Designing an antibody against a bacterial DNA polymerase beta subunit

The site on this bacterial DNA polymerase beta subunit posed a problem of mixed chemistry. Hydrocarbon side chains lay close to acidic ones, along a helix and a neighbouring strand. A binder had to cover the nonpolar surface while leaving nearby carboxylates and backbone groups with partners to replace the water it displaced. Structures and outcomes alike were computational, so every effect on binding was predicted, not measured in an experiment.

Target sequence: MGTYKEVAIEMTTLSTNTISTASPLDIQRIVEICRHYGVAMVGLFGSQARGTANAQSDIDLLVRFAAPTSLLKAIALEQELETALGRHVDLLTEAALNPYLRANIISDLRVLYEAI

Starting antibody variable domains: VH: EVQLQESGPSLVKPSQTLSLTCSVTGDSITSNFWSWIRKFPGNKLEYMGYISDGGSTYYHPSLKSRISITRDTSKNQYYLQLNSVTTEDTATYYCARISLSYWGQGTSVTVSS VL: DIVLTQSPATLSVTPGDSVSLSCRASQSVSKLLHWYQQKSHESPRLLIKYAKRLHSGIPSRFSGSGSGTDFTLSINSVETEDFGMYFCQQSLQNPLTFGGGTKLEIK

Structure prediction before any mutation:
Amino acid sequence: MGTYKEVAIEMTTLSTNTISTASPLDIQRIVEICRHYGVAMVGLFGSQARGTANAQSDIDLLVRFAAPTSLLKAIALEQELETALGRHVDLLTEAALNPYLRANIISDLRVLYEAI
Amino acid sequence: EVQLQESGPSLVKPSQTLSLTCSVTGDSITSNFWSWIRKFPGNKLEYMGYISDGGSTYYHPSLKSRISITRDTSKNQYYLQLNSVTTEDTATYYCARISLSYWGQGTSVTVSS
Amino acid sequence: DIVLTQSPATLSVTPGDSVSLSCRASQSVSKLLHWYQQKSHESPRLLIKYAKRLHSGIPSRFSGSGSGTDFTLSINSVETEDFGMYFCQQSLQNPLTFGGGTKLEIK
């Protein structure tokens, strides 16, 4: 077993590349890029998580870095995600000790990857 | 929708401390990075620094001895303090969120005796 | 610090003209170069991020190109609402820096 797990948050379990109303979202690629940047958790929210996205919708991502990070690293991650996906990405960050933010977006957050 | 609004004095005397507030609605300041930027007369923009989602800060090296960025998460506000101001600190001050895609309206500050 | 040099300082055009604004970096910033518009009495508005990615809600007459040290913002068929200041900004390294700006004004 790897040191990582995918955690499903209540609402809808996201299956690989089968978002019902929009172009397939490359979840594996998102996770690979985020892991390269030292992300401990990445989740999808907004229209992509709700299943109401279309091909022009932004991709809303919440990330938590494993260690404190700089603004430069956050910007670079967003840029690499946009380049790889060919879509606009809105990247939100949370601190490792901010469980309140996760609780406040539980209604549509789909965790794609979370390190143990 | 995320909105940012600066508030504070429009006139500050030399050697005093400039204190500004950014009030944020539509997002929590405990997520993302929250910046201060200023525009001098003559349209020169300077990035001053930020406070992170976890509360850590970065300051422009030329300001590091005089600047402080803090926050009050219960009010969803973050703050700029700039000590020992001179007339060269006269500028319009902006607050902004990560990637500089959301900016406040700006507040004009004159440093004059 | 990475210095961004914008040229020309002022560009006078008639509505309908197509124009290009230059931003040159003192060292490579890869694609981490962004463009802003600021009209009189308004806050800066993000136009282009990552050299060429058009920001949501920005008209398609705006486009960006370049990588490394030389970048261009192009406006096809300038409209009257396009007059104002244009700034480039790099996010490769701290401190984040802005160019000195190009003023786009009516001829």

Residues were numbered sequentially along each chain. Antibody positions are marked heavy or light, and all others belong to the target. At the start, the heavy chain met the target around Leu71 and the strand from Asp90 to Ala95, while the light chain lay mainly along the helix from Leu72 to Glu82. In each round, a script introduced mutations into the best design so far, and the variant was compared with that design.

Round 1 combined light R53S and light L92R. Light Arg53, in CDR-L2, had hydrogen bonded to the backbone of Glu82 and packed against His88, while light Leu92, in CDR-L3, only grazed Leu72. The modelled interaction got stronger, and both mutations were carried forward. The serine formed hydrogen bonds with Glu82 and His88, and the new arginine remained peripheral. A short polar side chain may have fitted neatly between these partners, although the pairing prevented assigning the gain to either mutation.

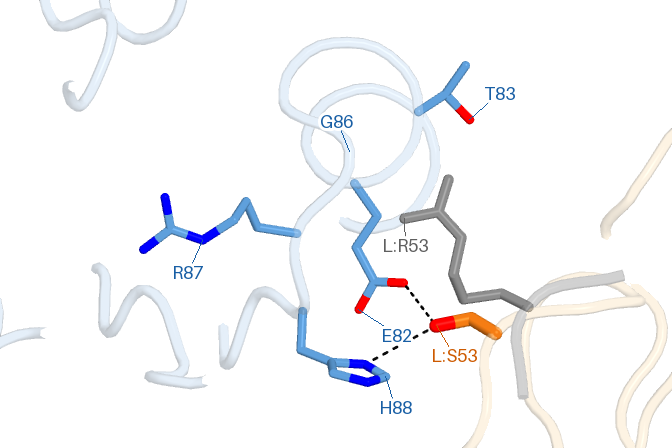
Light R53S is shown near Glu82 and His88, with the old side chain in gray, the new one in orange and target residues in blue. In every panel, a dashed line is a polar contact in that particular model; some don't hold up in repeat predictions, and the text doesn't count them.

Round 2 introduced heavy S28T, R97I and S99L. Heavy Ser28, in CDR-H1, had brushed Asn98 and Ile105. In CDR-H3, heavy Arg97 had formed a salt bridge with Asp90, and heavy Ser99 had lightly touched Ile75 and Glu78. The variant scored far below the best design so far and was discarded. It could not be placed reliably on the target. Putting hydrocarbon beside Asp90 and Glu78 may have left those acids without polar partners.

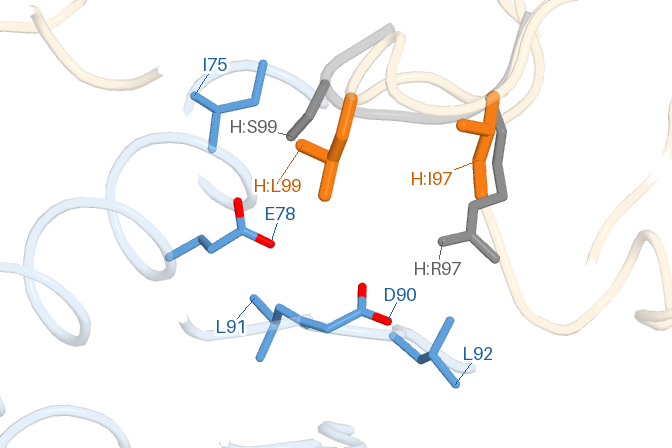
Heavy S99L and R97I are laid onto the earlier pose, near Ile75, Glu78 and Asp90.

In round 3, heavy S99H came with the reversions light S53R and R92L. Heavy Ser99 had sat at the edge of Ile75 and Glu78, light Ser53 had bonded to Glu82 and His88, and light Arg92 had skimmed Leu72. Predicted binding was essentially unchanged, so none was kept. The histidine packed on Ile75 and Glu78 and hydrogen bonded to the latter, while light Arg53 formed salt bridges with Asp58, Glu82 and Asp90. However, light Lys49 lost a hydrogen bond to the Val89 backbone, and light Leu54 lost its backbone bond to His88. Gains and losses may have cancelled.

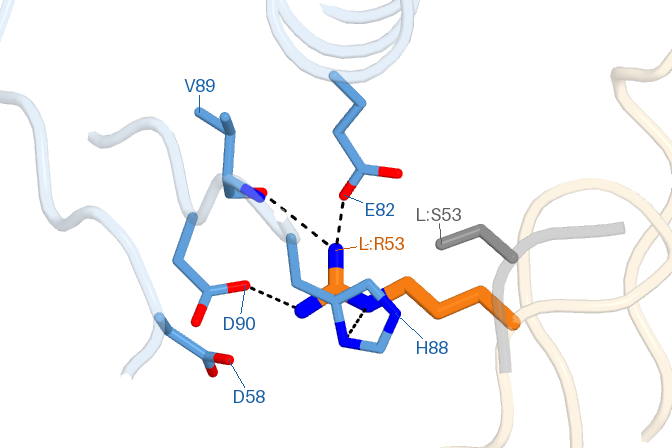
Light S53R is shown with Asp58, Glu82, His88 and Asp90.

Round 4 tested light L32Y and S56F. Light Leu32, in CDR-L1, had rested on Gln79, and light Ser56, in CDR-L2, had scarcely reached Asp58. The modelled interaction became much weaker, and the pair was dropped. The tyrosine packed on Ala76 instead, and the phenylalanine only grazed Gln56 and His88. Light Lys49 lost its salt bridge to Glu78, and light Tyr50 its packing on Glu78 and Glu82, suggesting that the added bulk disturbed the fit along the helix.

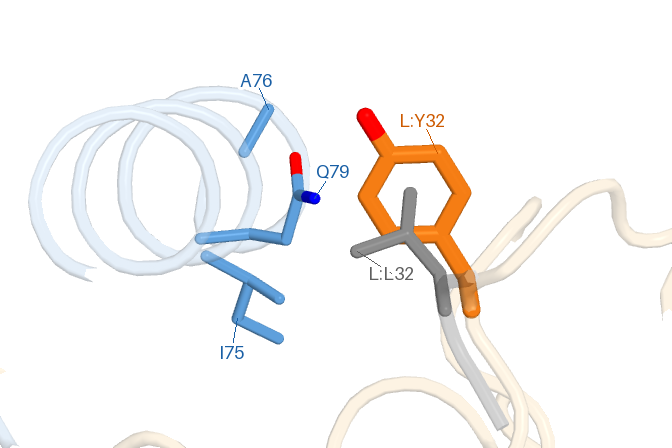
Light L32Y is shown beside Ile75, Ala76 and Gln79.

Round 5 paired heavy G54I with light H55S. Heavy Gly54, in CDR-H2, had lain just within reach of Ala95, and light His55, in CDR-L2, had no consistent target contact. Together the mutations were expected to hurt binding severely and were rejected. No dependable complex emerged, and the earlier contacts did not explain why. One possibility was that the heavy loop needed the compactness or backbone freedom of glycine.

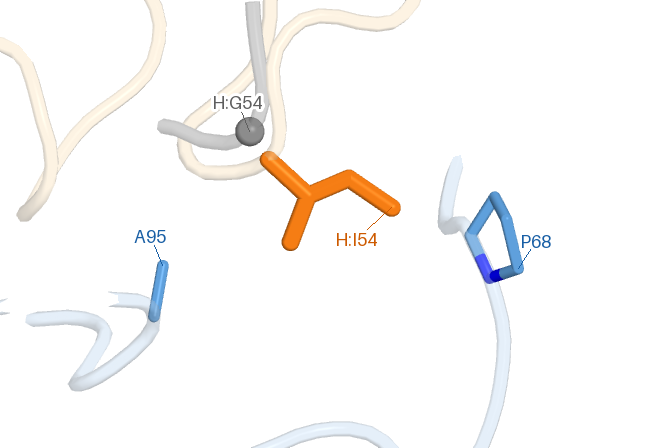
Heavy G54I is shown near Pro68 and Ala95.

Round 6 tried heavy G54A, again at the glycine near Ala95, with light Y50V. Light Tyr50, in CDR-L2, had packed across Ile75, Glu78, Gln79 and Glu82, hydrogen bonding to Glu78 and the Ile75 backbone. This variant scored far below the best design so far and was set aside. Its placement was uncertain. Valine could supply neither the broad ring nor the hydroxyl, a plausible cause, though replacing the glycine may also have contributed.

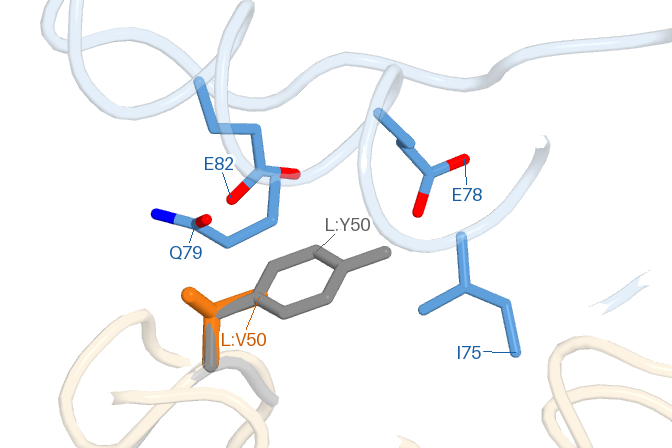
Light Y50V is overlaid on the earlier pose, beside Ile75, Glu78, Gln79 and Glu82.

The mutations in round 7 were heavy N32K and light N94K. Heavy Asn32, in CDR-H1, had packed on Leu92 and bonded to Thr93 through both backbone and side chain. Light Asn94, in CDR-L3, had packed on Leu72. Predicted binding weakened sharply, and neither lysine was retained. The model found no convincing arrangement for the complex. Both charges would have been introduced beside leucines, where shedding water was probably costly.

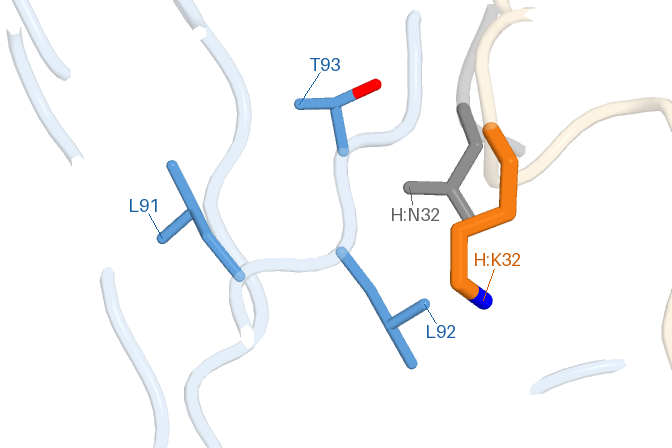
Heavy N32K is laid onto the earlier pose, next to Leu91, Leu92 and Thr93.

Round 8 made the single mutation heavy S31R, at a CDR-H1 serine that had only brushed Thr93 and Leu101. It was expected to help, and it joined the best design so far. The arginine formed a salt bridge with Glu94, hydrogen bonded to the Asn104 backbone and packed on Asn104 and Ile106. Reaching an acid that serine could not reach apparently outweighed the loss of the bond between light Lys49 and the Val89 backbone.

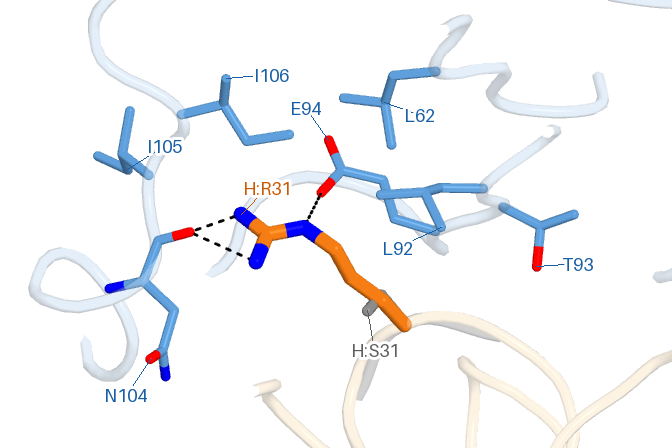
Heavy S31R is shown among Thr93, Glu94, Asn104 and Ile106.

Round 9 combined heavy F33W and light K31S. Heavy Phe33, in CDR-H1, had packed on Thr69, Ser70 and Leu71, while light Lys31, in CDR-L1, had glanced off Gln79 and Thr83. The pair was expected to hurt considerably and was not kept. No trustworthy pose was obtained. The indole may have been too wide for this spot, although removing a positive charge near an acidic helix could also have mattered.

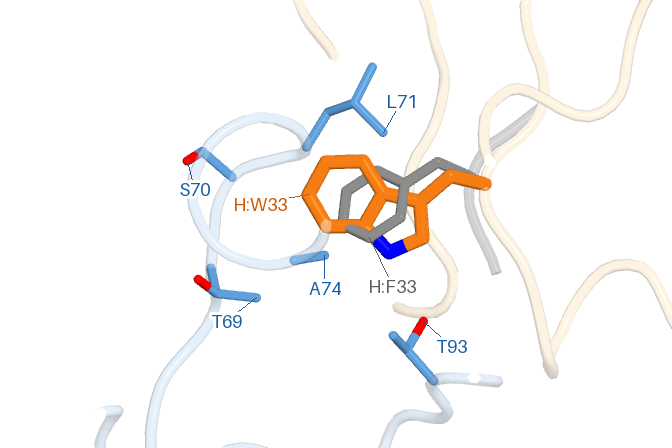
Heavy F33W is superimposed on the earlier pose, near Thr69, Ser70 and Leu71.

Round 10 introduced heavy N32Q at the asparagine that held Leu92 and Thr93. The variant scored level with the best design so far, which therefore stood. Glutamine preserved the packing and the bonds to Thr93, and also reached the Leu91 backbone. A neutral amide of either length seemed to suit this strand.

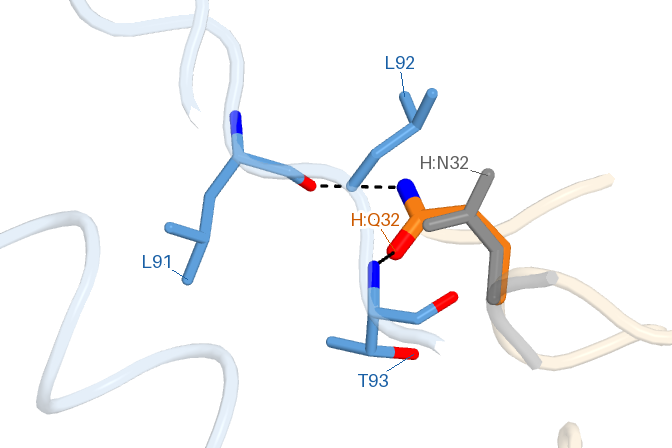
Heavy N32Q is shown against Leu91, Leu92 and Thr93.

Round 11 tested heavy D53N. This CDR-H2 aspartate had packed along Thr93, Glu94 and Ala95, hydrogen bonding to Thr93 and to the backbone of the other two. The modelled interaction got far weaker, and the mutation was rejected. The complex could no longer be modelled with confidence. Exchanging an oxygen that accepts hydrogen bonds for a donor group may have upset that arrangement, but this did not establish a need for negative charge.

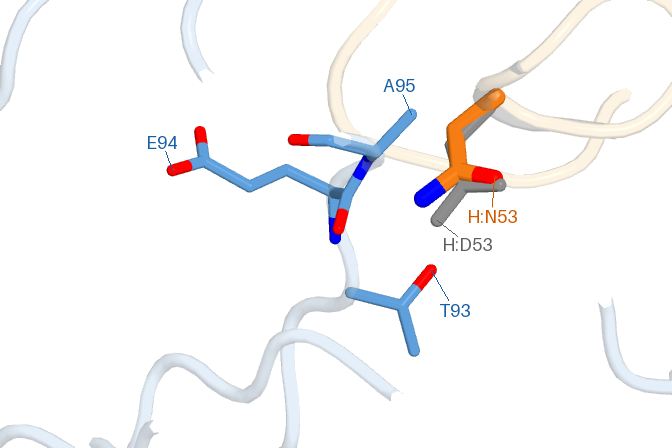
Heavy D53N is laid onto the earlier pose, beside Thr93, Glu94 and Ala95.

In round 12, light S91P replaced a CDR-L3 serine that packed on Ile75. It made no appreciable difference to predicted binding, and serine stayed. Proline packed on the same isoleucine, suggesting that a compact side chain sufficed without a hydroxyl.

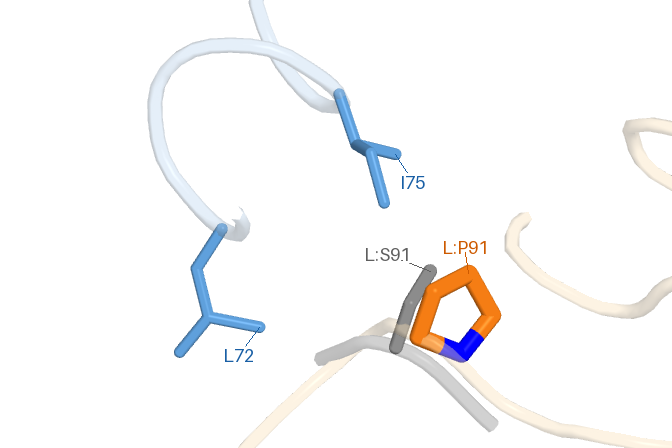
Light S91P is shown near Leu72 and Ile75.

Round 13 made light Y50R, at the tyrosine spanning Ile75, Glu78, Gln79 and Glu82. The variant scored far below the best design so far and was discarded. Arginine packed only on Gln79 and formed no salt bridge with either glutamate. The heavy chain also shifted along the strand, with heavy Arg31 taking over contacts to Leu92 and Thr93 from heavy Asn32. As with valine, the likely problem was losing a flat ring that both covered the helix and hydrogen bonded to it.

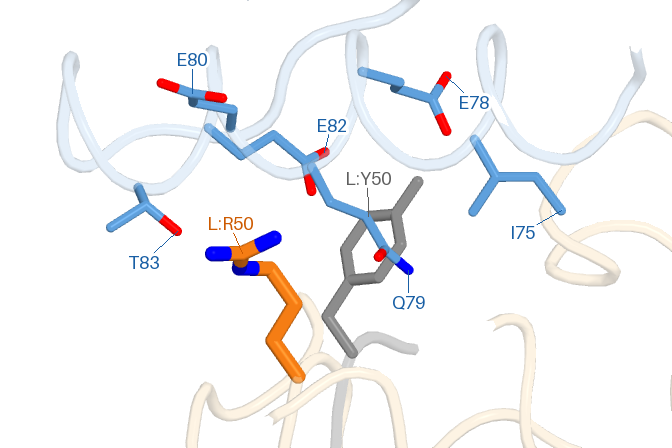
Light Y50R is shown with Ile75, Glu78, Gln79 and Glu82.

Round 14 brought together heavy F33Y, D53F and I98N. Heavy Phe33 had packed on Thr69, Ser70 and Leu71, heavy Asp53 had bonded along Thr93 to Ala95, and heavy Ile98, in CDR-H3, had rested on Leu71. The combination scored above the best design so far, and all three were carried forward. Tyrosine kept the ring's packing, extended it to Ala74 and hydrogen bonded to the backbones of Thr69 and Ser70. Phenylalanine gave up the aspartate's bonds but covered the same stretch and reached Phe65, while asparagine hardly touched Leu71. The new aromatic packing may have compensated in a way that heavy Asn53 could not, though no mutation's share was isolated.

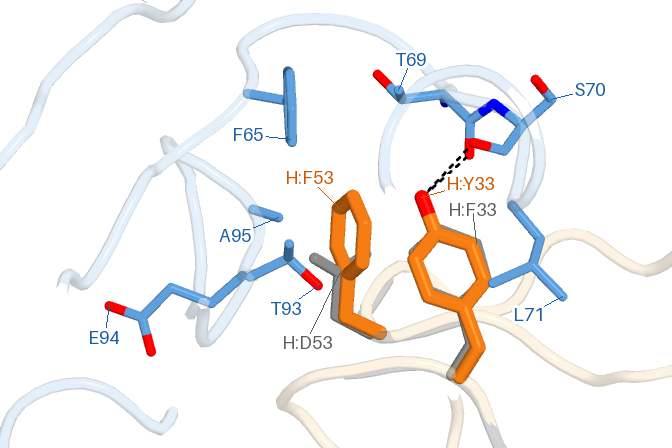
Heavy F33Y and D53F are shown with Phe65, Thr69 to Leu71, and Thr93 to Ala95.

Round 15 paired heavy R31T and N32Y. Heavy Arg31 now packed along Leu92 to Glu94 and retained its salt bridge, and heavy Asn32 held Leu92 and Thr93. The modelled interaction weakened greatly, and both mutations were dropped. Threonine touched only Leu92. Tyrosine gained a hydrogen bond to Asp90 and kept the bonds made by its own backbone, but lost the side-chain bond to the Thr93 backbone. That loss and the missing Glu94 salt bridge probably outweighed the gain.

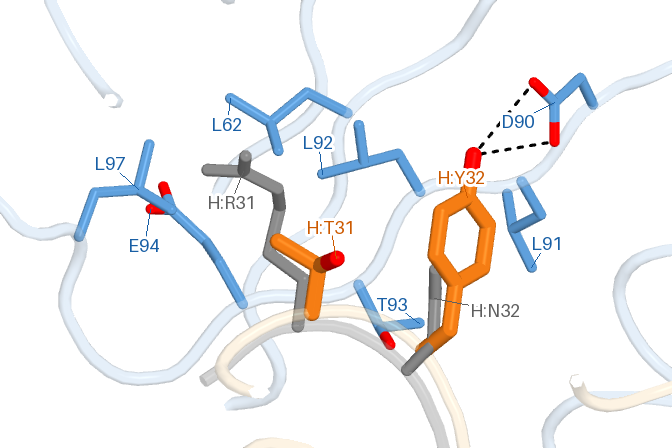
Heavy R31T and N32Y are shown near Asp90, Leu92, Thr93 and Glu94.

The best design overall was that of round 14, carrying heavy S31R, F33Y, D53F and I98N with light R53S and L92R. It scored far above the starting antibody, and its interface was predicted with confidence.

Final sequences: VH: EVQLQESGPSLVKPSQTLSLTCSVTGDSITRNYWSWIRKFPGNKLEYMGYISFGGSTYYHPSLKSRISITRDTSKNQYYLQLNSVTTEDTATYYCARNSLSYWGQGTSVTVSS VL: DIVLTQSPATLSVTPGDSVSLSCRASQSVSKLLHWYQQKSHESPRLLIKYAKSLHSGIPSRFSGSGSGTDFTLSINSVETEDFGMYFCQQSRQNPLTFGGGTKLEIK

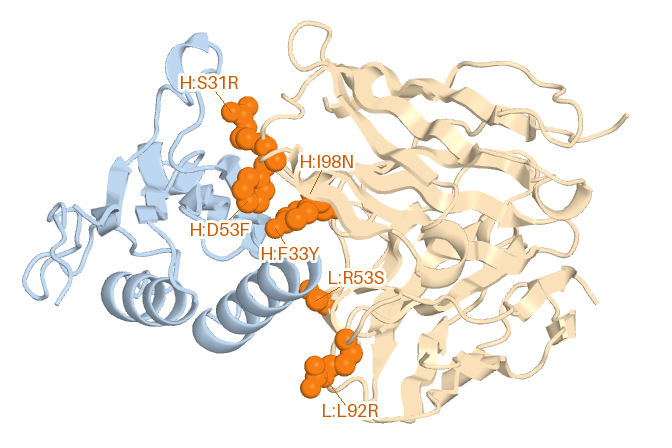
The whole final complex is shown with the target in pale blue, the binder in pale orange and side chains that differ from the start as orange spheres.

Along the target's strand, the predictions favored arginine at heavy 31 to reach Glu94 and a neutral amide at heavy 32 against Leu92 and Thr93. They also favored, as part of one combination, tyrosine at heavy 33 beside Thr69 to Leu71 and phenylalanine at heavy 53 against Phe65 and Thr93 to Ala95. Along the helix, they favored tyrosine at light 50 and accepted a compact residue at light 91 against Ile75. The best design also kept heavy Tyr50 on Leu71, light Lys49 paired with Glu78 and Glu82, and light Ser53 bonded to Glu82 and His88.

The clearest mutations to avoid were arginine at light 50 and asparagine at heavy 53, each predicted to be very harmful alone. Combined mutations gave less certain warnings against replacing heavy Gly54, putting hydrocarbon beside Asp90 and Glu78, placing lysine against the leucines, and introducing tryptophan at heavy 33 or tyrosine at light 32. Overall, the models favored fitted aromatic rings with polar partners for the exposed backbone, and rewarded positive charge most clearly where it reached an acid while leaving the neighbouring packing intact.